Q: How can a binder grip a surface where aromatic and aliphatic side chains lie among charged groups and exposed backbone? That is the problem posed by this site on regulatory protein SoxS from Alphaproteobacteria.

The target sequence is: MMSRFTATLFLLLAFAGSAKAAELIMYEQAGCAWCKRFNAEIAPAWPKTEQGKRAPLRRVDIHEPVPEDLANIAIERFTPTFVLVEEGKEIARLRGYPGDEFFWHLIDDMLAKLDQ

The starting binder, a nanobody, is: QLQLVESGGGLVQAGGSMRLSCAASGFISDMVVGWHRQAPGKQRELVAKINGGSTYYDDSVKGRFTISRDNTKNTVYLQMNSLKVEDTAVYYCAAFSQDPDDPGVYWGQGTQVTVSS

Backbone model:
Amino acid sequence: MMSRFTATLFLLLAFAGSAKAAELIMYEQAGCAWCKRFNAEIAPAWPKTEQGKRAPLRRVDIHEPVPEDLANIAIERFTPTFVLVEEGKEIARLRGYPGDEFFWHLIDDMLAKLDQ
Amino acid sequence: QLQLVESGGGLVQAGGSMRLSCAASGFISDMVVGWHRQAPGKQRELVAKINGGSTYYDDSVKGRFTISRDNTKNTVYLQMNSLKVEDTAVYYCAAFSQDPDDPGVYWGQGTQVTVSS
Repeated sequence: MMSRFTATLFLLLAFAGSAKAAELIMYEQAGCAWCKRFNAEIAPAWPKTEQGKRAPLRRVDIHEPVPEDLANIAIERFTPTFVLVEEGKEIARLRGYPGDEFFWHLIDDMLAKLDQ
Repeated sequence: QLQLVESGGGLVQAGGSMRLSCAASGFISDMVVGWHRQAPGKQRELVAKINGGSTYYDDSVKGRFTISRDNTKNTVYLQMNSLKVEDTAVYYCAAFSQDPDDPGVYWGQGTQVTVSS
């Protein structure tokens, strides 16, 4: 019985995103209660907001190897820690999750630095 | 544990002025401090925030309210001018610590501001 596997070549067109050069890095770990609160209160809405479109959320587990493109970002052991990165450079940092009421305004302060 | 105590609330006529104080039991000069308010039946909202030399104001209070800090007294103020009935709320002070040894948000008990027409 000859098995024929048809290899379908998917040519993934690299969709050059709009002029978004920033990411919000969330340093996280398993068992982090404040990370769990962020995941419940902010994370579901983040990609739908202007803030989230401007700086998409990227998660980094502090117990895993540091991604090569983040090698110049100071390592943080406190979780959650949010680092706004543009073209591999740290713009601002928010150590801790202050709850949803405060978070949106603090993140706006950080994002405003992208316009400077 | 950091404690925050608001004072200066009370009854005031529309168009009047009032100054709220938020006295901290410890060092707050490197913290983000916000004034929040909650009107009956409404969600609590941030009205003003100070972070280092930077300030923020909600559009509903911009030009009328001024937040300031006196680090020698560990105190943050909210000067409220041209008060409107819509400003009636319980006002809360909050401070956010980014110190990894003592992270978190600390809230005061609140002070009532009532603006009469």

A: It has to cover the nonpolar parts while giving partners to the polar groups it buries. Every structure and outcome here comes from computation, not from measurement. Numbering runs sequentially along each chain rather than by an antibody scheme, and substitutions are always in the binder.

Q: Phe96 in CDR3 rests against target Leu94, Gly96, Pro98, Phe102 and Leu106. Does phenylalanine 96 to tyrosine reduce the binder's hold?

A: Yes, the predicted hold is reduced. No reliable pose emerges, so it is only an inference that the added hydroxyl suits this largely nonpolar patch poorly.

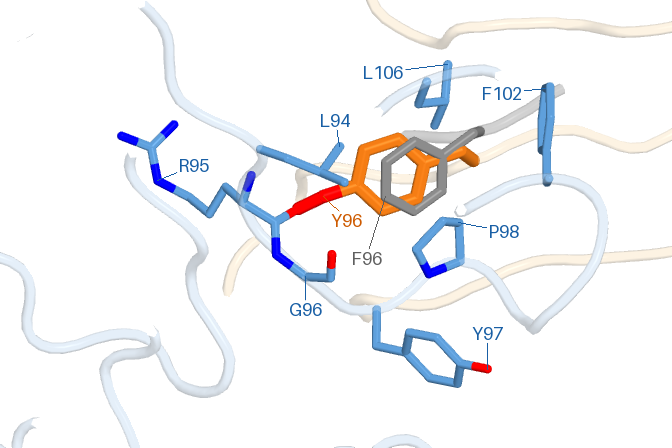
Phenylalanine 96 to tyrosine, with the old side chain gray, the new one orange and target residues, including Pro98 and Phe102, blue. These views use one predicted model apiece and draw its polar contacts as dashes; the discussion ignores those that don't recur across predictions.

Q: Gln98 in CDR3 touches target Leu94 and hydrogen-bonds to the backbone of target Arg95. Is glutamine 98 to arginine worth pursuing?

A: No, it is predicted to bind far worse. Its placement is uncertain, but a positive charge near target Arg93 and Arg95 may be repelled.

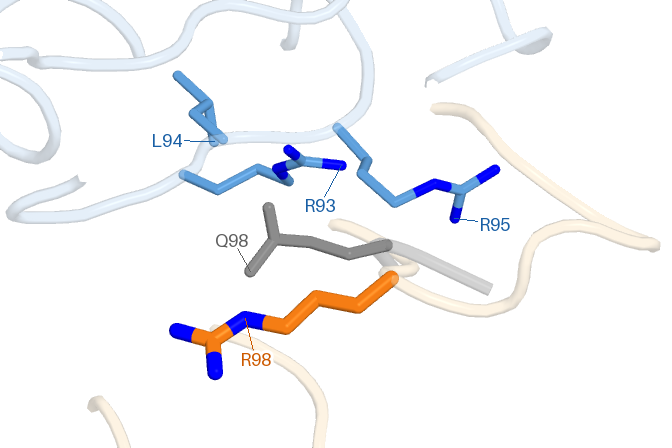
Glutamine 98 to arginine, beside target Arg93, Leu94 and Arg95.

Q: Ala94, at the base of CDR3, only grazes target Phe102. Is alanine 94 to serine likely to make the binder stickier?

A: Yes, it is predicted to be stickier, and this mutant becomes the current lead. Ser94 settles against target Phe102, as does binder Leu46. The slightly larger side chain may close a gap beside the ring.

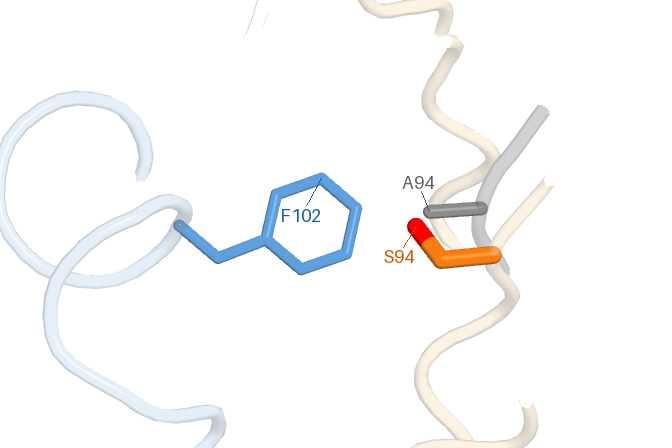
Alanine 94 to serine, beside target Phe102.

Q: Tyr56 in CDR2 leans on target His105. Does tyrosine 56 to histidine damage the interface?

A: Yes, predicted binding suffers. His56 keeps that contact and adds a hydrogen bond to His105, but binder Val105 loses target Pro98. A broad ring may matter more here than an extra polar bond.

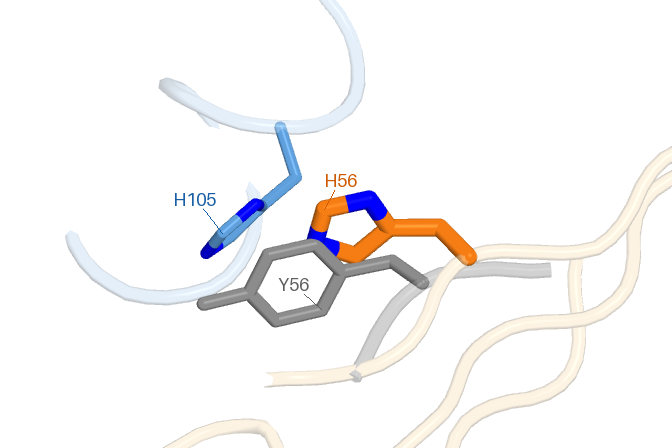
Tyrosine 56 to histidine, beside target His105.

Q: Ser97 in CDR3 just brushes target Arg95. Would serine 97 to tryptophan be a gain or a loss?

A: A large predicted loss. There is no dependable pose to explain it, though so bulky a ring might distort the loop between binder Phe96 and Gln98.

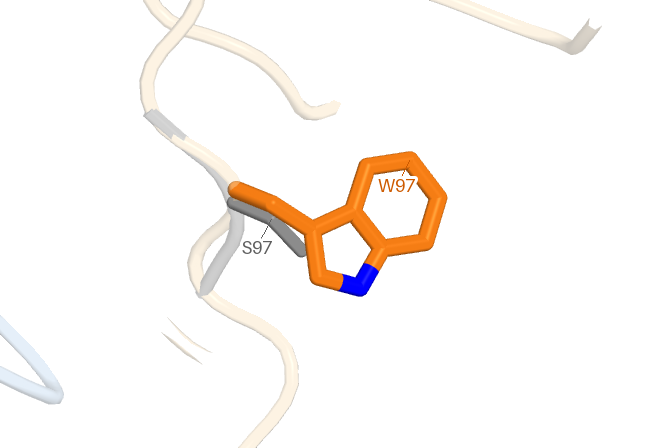
Serine 97 to tryptophan, with no target residue near enough to draw.

Q: Asn51 in CDR2 skims target Leu106 and Asp109, Ser94 meets target Phe102, and Phe96 covers the nonpolar patch. Is combining asparagine 51 to threonine, serine 94 to alanine and phenylalanine 96 to tyrosine likely to hurt?

A: Yes, it is predicted to hurt badly, and the pose is unresolved. The mutant undoes a helpful substitution and includes an unfavorable one, but their shares cannot be separated.

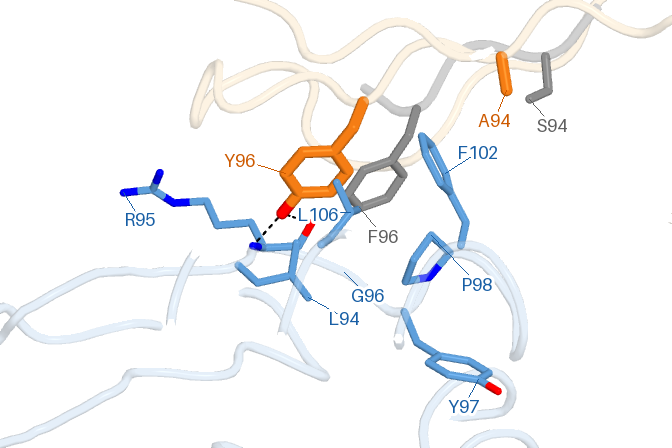
Phenylalanine 96 to tyrosine and serine 94 to alanine, near target Pro98, Phe102 and Leu106.

Q: Val105 in CDR3 sits against target Pro98. Does valine 105 to threonine loosen the hold?

A: No, the modelled hold becomes much firmer, and Thr105 joins Ser94 in the current lead. It hydrogen-bonds to the backbone of target Pro98 and touches target Phe102, while binder Gln98 shifts its packing from target Leu94 to Arg95. Threonine keeps valine's branched shape, so it probably adds the bond without crowding.

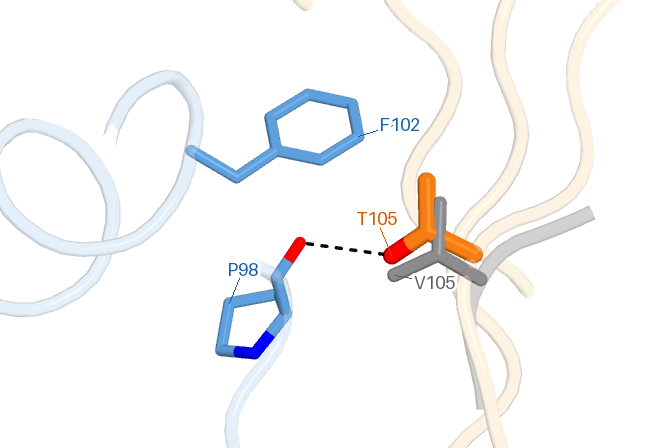
Valine 105 to threonine, beside target Pro98 and Phe102.

Q: Ser54 in CDR2 has no lasting contact, Tyr56 touches target His105, and Phe96 covers the patch. Is a mutant with serine 54 to aspartate, tyrosine 56 to asparagine and phenylalanine 96 to tyrosine worth pursuing?

A: No, predicted binding is far worse, with no trustworthy pose. Removing one aromatic contact while altering another is a plausible cause.

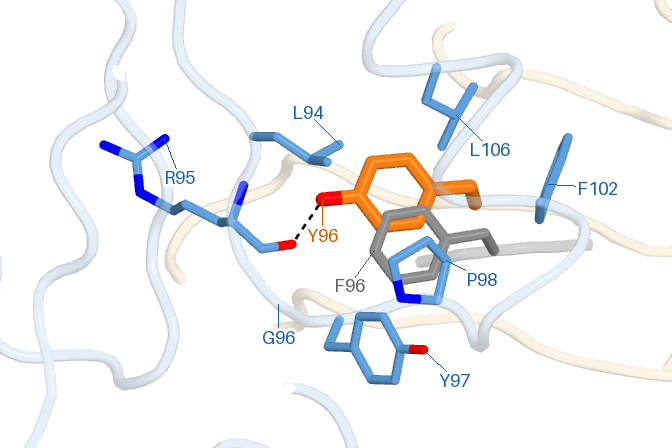
Phenylalanine 96 to tyrosine, near target Leu94, Pro98 and Phe102.

Q: With Thr105 present, Asn51 still skims target Leu106 and Asp109, and Ser94 and Phe96 keep their partners. Do asparagine 51 to threonine, serine 94 to alanine and phenylalanine 96 to tyrosine make this version stickier?

A: No, it is expected to be much less sticky. Thr51 has no stable contact and Ala94 hardly reaches target Phe102. Tyr96 hydrogen-bonds to the backbone of target Arg95 while binder Gln98 loses its bond there, suggesting that the two compete.

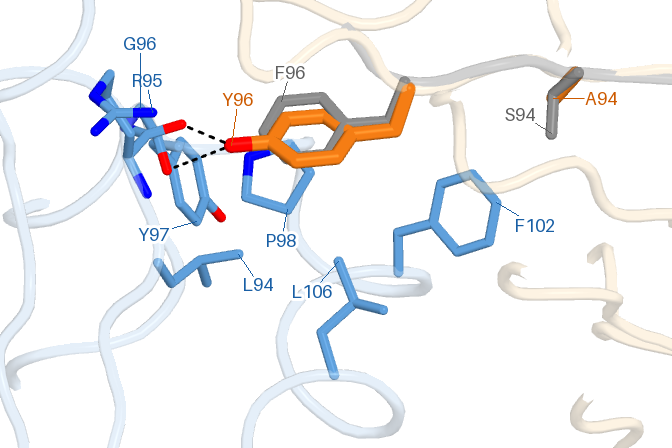
Phenylalanine 96 to tyrosine and serine 94 to alanine, near target Arg95 and Phe102.

Q: Phe96 covers the patch, Gln98 bonds to target Arg95, and Pro103 in CDR3 touches target Phe78. Do phenylalanine 96 to tryptophan, glutamine 98 to glutamate and proline 103 to tyrosine damage the interface?

A: Yes, computed binding suffers greatly. Glu98 hydrogen-bonds with target Arg95, and Tyr103 with the backbone of target Tyr97. Trp96 also reaches Tyr97 but gives up target Leu94 and Leu106. That lost packing may outweigh the new bonds, though no substitution is isolated.

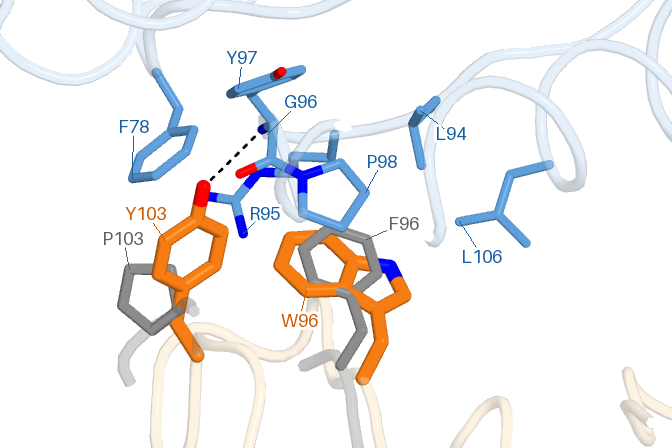
Phenylalanine 96 to tryptophan and proline 103 to tyrosine, near target Phe78, Tyr97 and Leu106.

Q: Tyr56, Ser94 and Pro103 touch target His105, Phe102 and Phe78, respectively. Would tyrosine 56 to tryptophan, serine 94 to alanine and proline 103 to isoleucine be a gain or a loss?

A: A predicted gain, so the current lead now carries Trp56, Ile103 and Thr105, with Ala94 restored. Trp56 and Ala94 keep the same partners, and Ile103 spans target Phe78 and Arg95. Binder Gln98 regains target Leu94, while binder Lys49 and Pro100 lose target Phe102 and Arg95, respectively. Added nonpolar surface may help, but the credit belongs to the set.

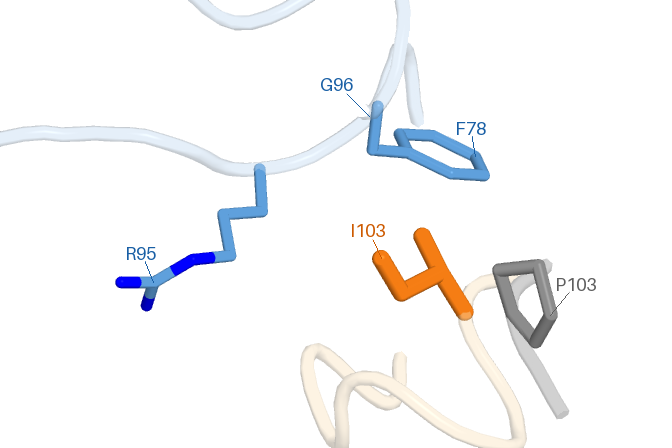
Proline 103 to isoleucine, beside target Phe78, Arg95 and Gly96.

Q: Lys49 in CDR2 touches target His105 and forms a salt bridge with target Asp109, while Ala94 and Phe96 both meet target Phe102. Are lysine 49 to phenylalanine, alanine 94 to tyrosine and phenylalanine 96 to tyrosine likely to hurt?

A: Yes, the predicted harm is large. Phe49 and Tyr94 both reach target Phe102, but Tyr96, bonded to the target Arg95 backbone, retains only Pro98 from the patch. The Asp109 bridge disappears, as does one between binder Arg44 and target Glu101. The added bulk may prop the surfaces apart.

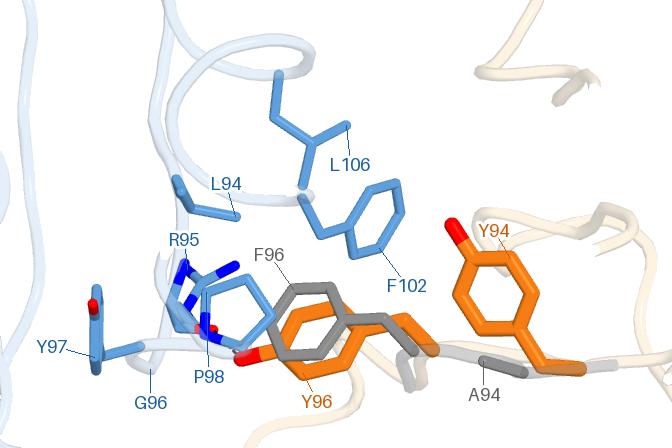
Phenylalanine 96 to tyrosine and alanine 94 to tyrosine, near target Arg95, Pro98 and Phe102.

Q: Ile103 lies against target Phe78 and Arg95. Does isoleucine 103 to phenylalanine weaken the hold?

A: Yes, the predicted hold weakens. Phe103 touches target Trp34, Phe78, Gly96 and Tyr97 but leaves Arg95. Among other shifts, binder Phe96 loses target Gly96 and binder Gln98 loses target Leu94, so the ring may gain its contacts at its neighbors' expense.

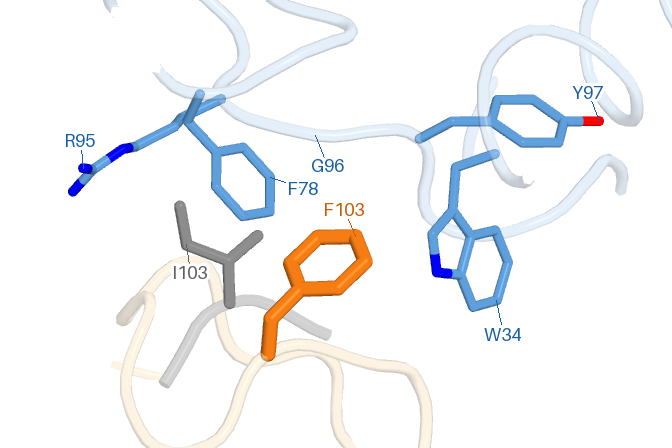
Isoleucine 103 to phenylalanine, near target Trp34, Phe78 and Tyr97.

Q: Val32 in CDR1 shares target Phe102 and Leu106 with Phe96, and Gln98 meets target Leu94 and Arg95. Is combining valine 32 to isoleucine, phenylalanine 96 to tryptophan and glutamine 98 to glutamate worthwhile?

A: No, this mutant is predicted to bind far worse. It cannot be placed reliably, although two enlarged side chains could overfill the same patch.

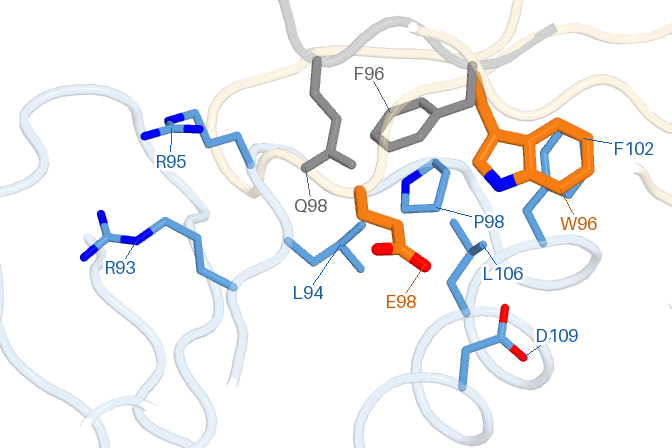
Phenylalanine 96 to tryptophan and glutamine 98 to glutamate, overlaid on the earlier design's pose near target Arg95 and Phe102.

Q: Given that Val32 touches target Phe102 and Leu106, is valine 32 to phenylalanine alone likely to make the binder stickier?

A: No, much less sticky in the prediction. Phe32 keeps target Leu106 but trades Phe102 for His105. In the binder framework, His36 and Arg44 lose packing against target Glu101, and Leu46 against target Phe102. The ring probably keeps the target helix from seating closely.

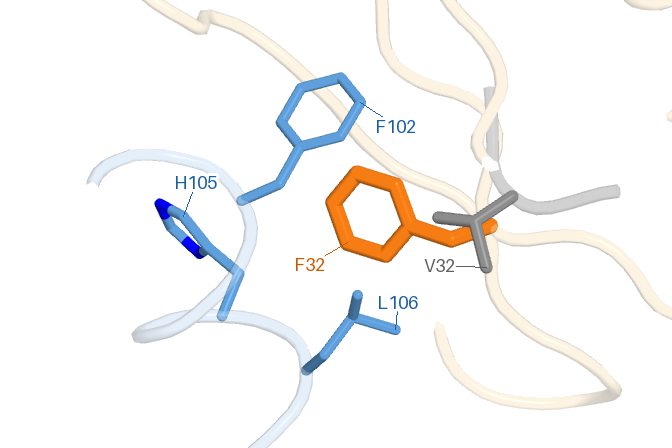
Valine 32 to phenylalanine, beside target Phe102, His105 and Leu106.

Q: Phe96 covers the patch, Ile103 spans target Phe78 and Arg95, and Thr105 bonds to target Pro98. Do phenylalanine 96 to tryptophan, isoleucine 103 to tyrosine and threonine 105 to leucine damage the interface?

A: Yes, modelled binding suffers severely. Trp96 misses target Leu94 and Leu106, Tyr103 exchanges target Arg95 for Gly96, and Leu105 cannot make threonine's hydrogen bond. Each may contribute.

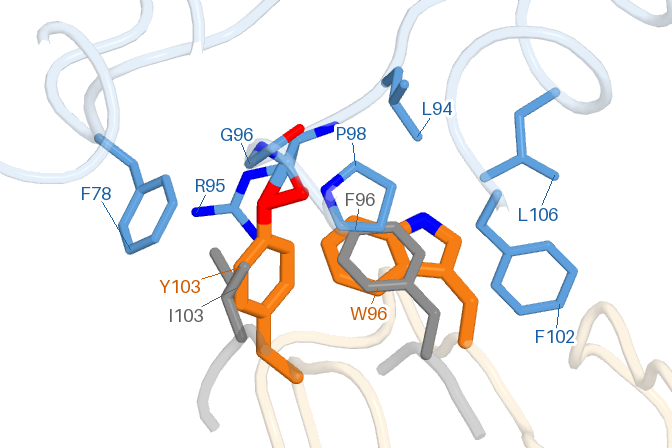
Phenylalanine 96 to tryptophan and isoleucine 103 to tyrosine, near target Phe78, Gly96 and Phe102.

Q: Lys49 pairs with target Asp109, Phe96 covers the patch, and Gln98 bonds to target Arg95. Would lysine 49 to asparagine, phenylalanine 96 to leucine and glutamine 98 to tryptophan be a gain or a loss?

A: A large computed loss, with no well-defined pose. Giving up a charge, a central ring and a hydrogen-bonding amide together probably removes too much support.

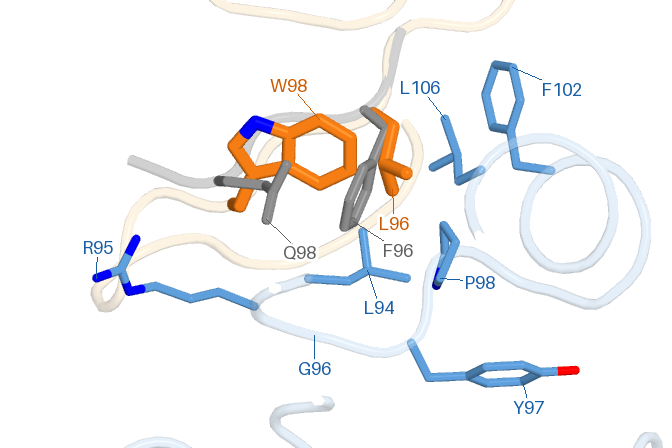
Phenylalanine 96 to leucine and glutamine 98 to tryptophan, overlaid on the earlier design's pose near target Leu94, Arg95 and Phe102.

Q: Thr105 bonds to the backbone of target Pro98 and touches target Phe102. Is threonine 105 to leucine alone likely to hurt?

A: Yes, it is predicted to hurt. Leu105 keeps Phe102 but loses the bond, and binder His36 and Arg44 lose packing against target Glu101. Extra hydrocarbon apparently cannot replace a well-placed hydroxyl.

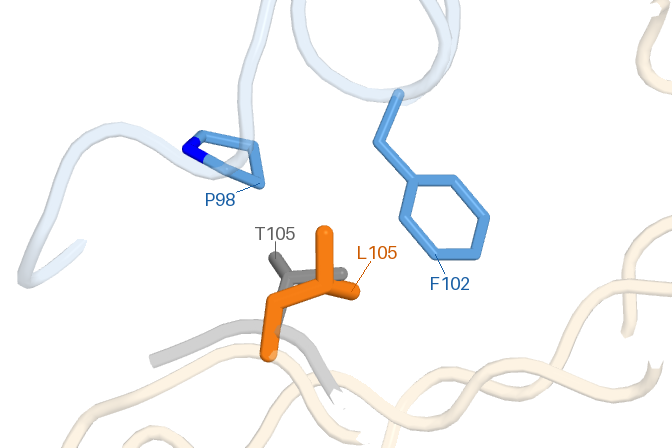
Threonine 105 to leucine, beside target Pro98 and Phe102.

Q: Starting from those same two contacts, does threonine 105 to asparagine reduce the hold?

A: Yes, the predicted hold is greatly reduced. Asn105 touches target Pro98 and keeps the backbone bond but leaves Phe102, and binder Phe96 loses target Leu106. The bond seems insufficient without threonine's compact shape and methyl group.

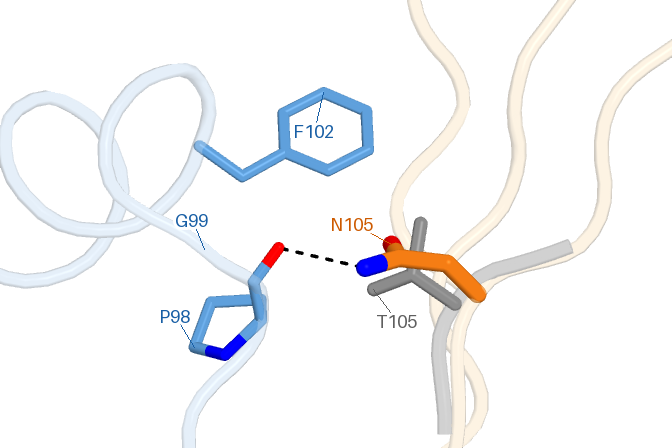
Threonine 105 to asparagine, beside target Pro98, Gly99 and Phe102.

Q: Which design comes out best overall?

A: The one carrying tyrosine 56 to tryptophan, proline 103 to isoleucine and valine 105 to threonine. It is predicted to bind far better than the start, and its interface is modelled with confidence.

Its sequence is: QLQLVESGGGLVQAGGSMRLSCAASGFISDMVVGWHRQAPGKQRELVAKINGGSTWYDDSVKGRFTISRDNTKNTVYLQMNSLKVEDTAVYYCAAFSQDPDDIGTYWGQGTQVTVSS

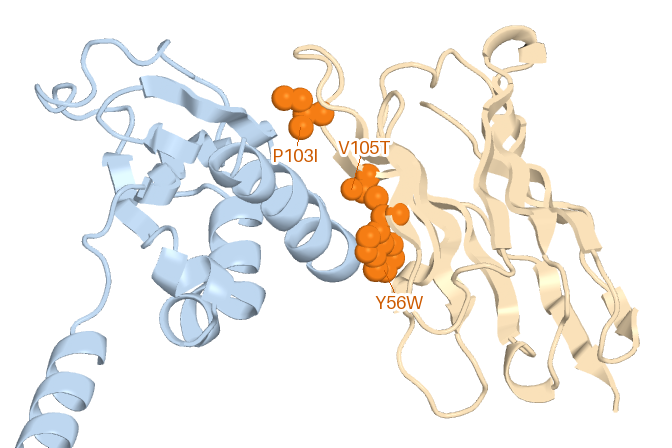
The final complex, with the target pale blue, the binder pale orange and side chains that differ from the start as orange spheres.

Q: What does this target want from a binder?

A: The predictions favor a closely fitted nonpolar center. Binder Phe96 covers the patch around target Pro98, Phe102 and Leu106, supported by Val32, Leu46 and a small residue at 94, either alanine or serine. The clearest single gain is binder Thr105, which combines a backbone hydrogen bond with packing.

Around that center, they favor a broad aromatic at binder position 56 against target His105, and isoleucine at 103 against target Phe78 and Arg95, although Trp56 and Ile103 show their advantage over the original residues only in combination. The polar links to keep run from binder His36 and Arg44 to target Glu101, from binder Lys49 to target Asp109, and from binder Gln98 to the target Arg95 backbone.

In the binder, they disfavor bulky rings at 32, 97 and 103, histidine at 56, arginine at 98, and leucine or asparagine at 105. Every mutant that replaces Phe96 also fares worse. A new contact or hydrogen bond is no promise of better predicted binding when it disturbs the fit around it.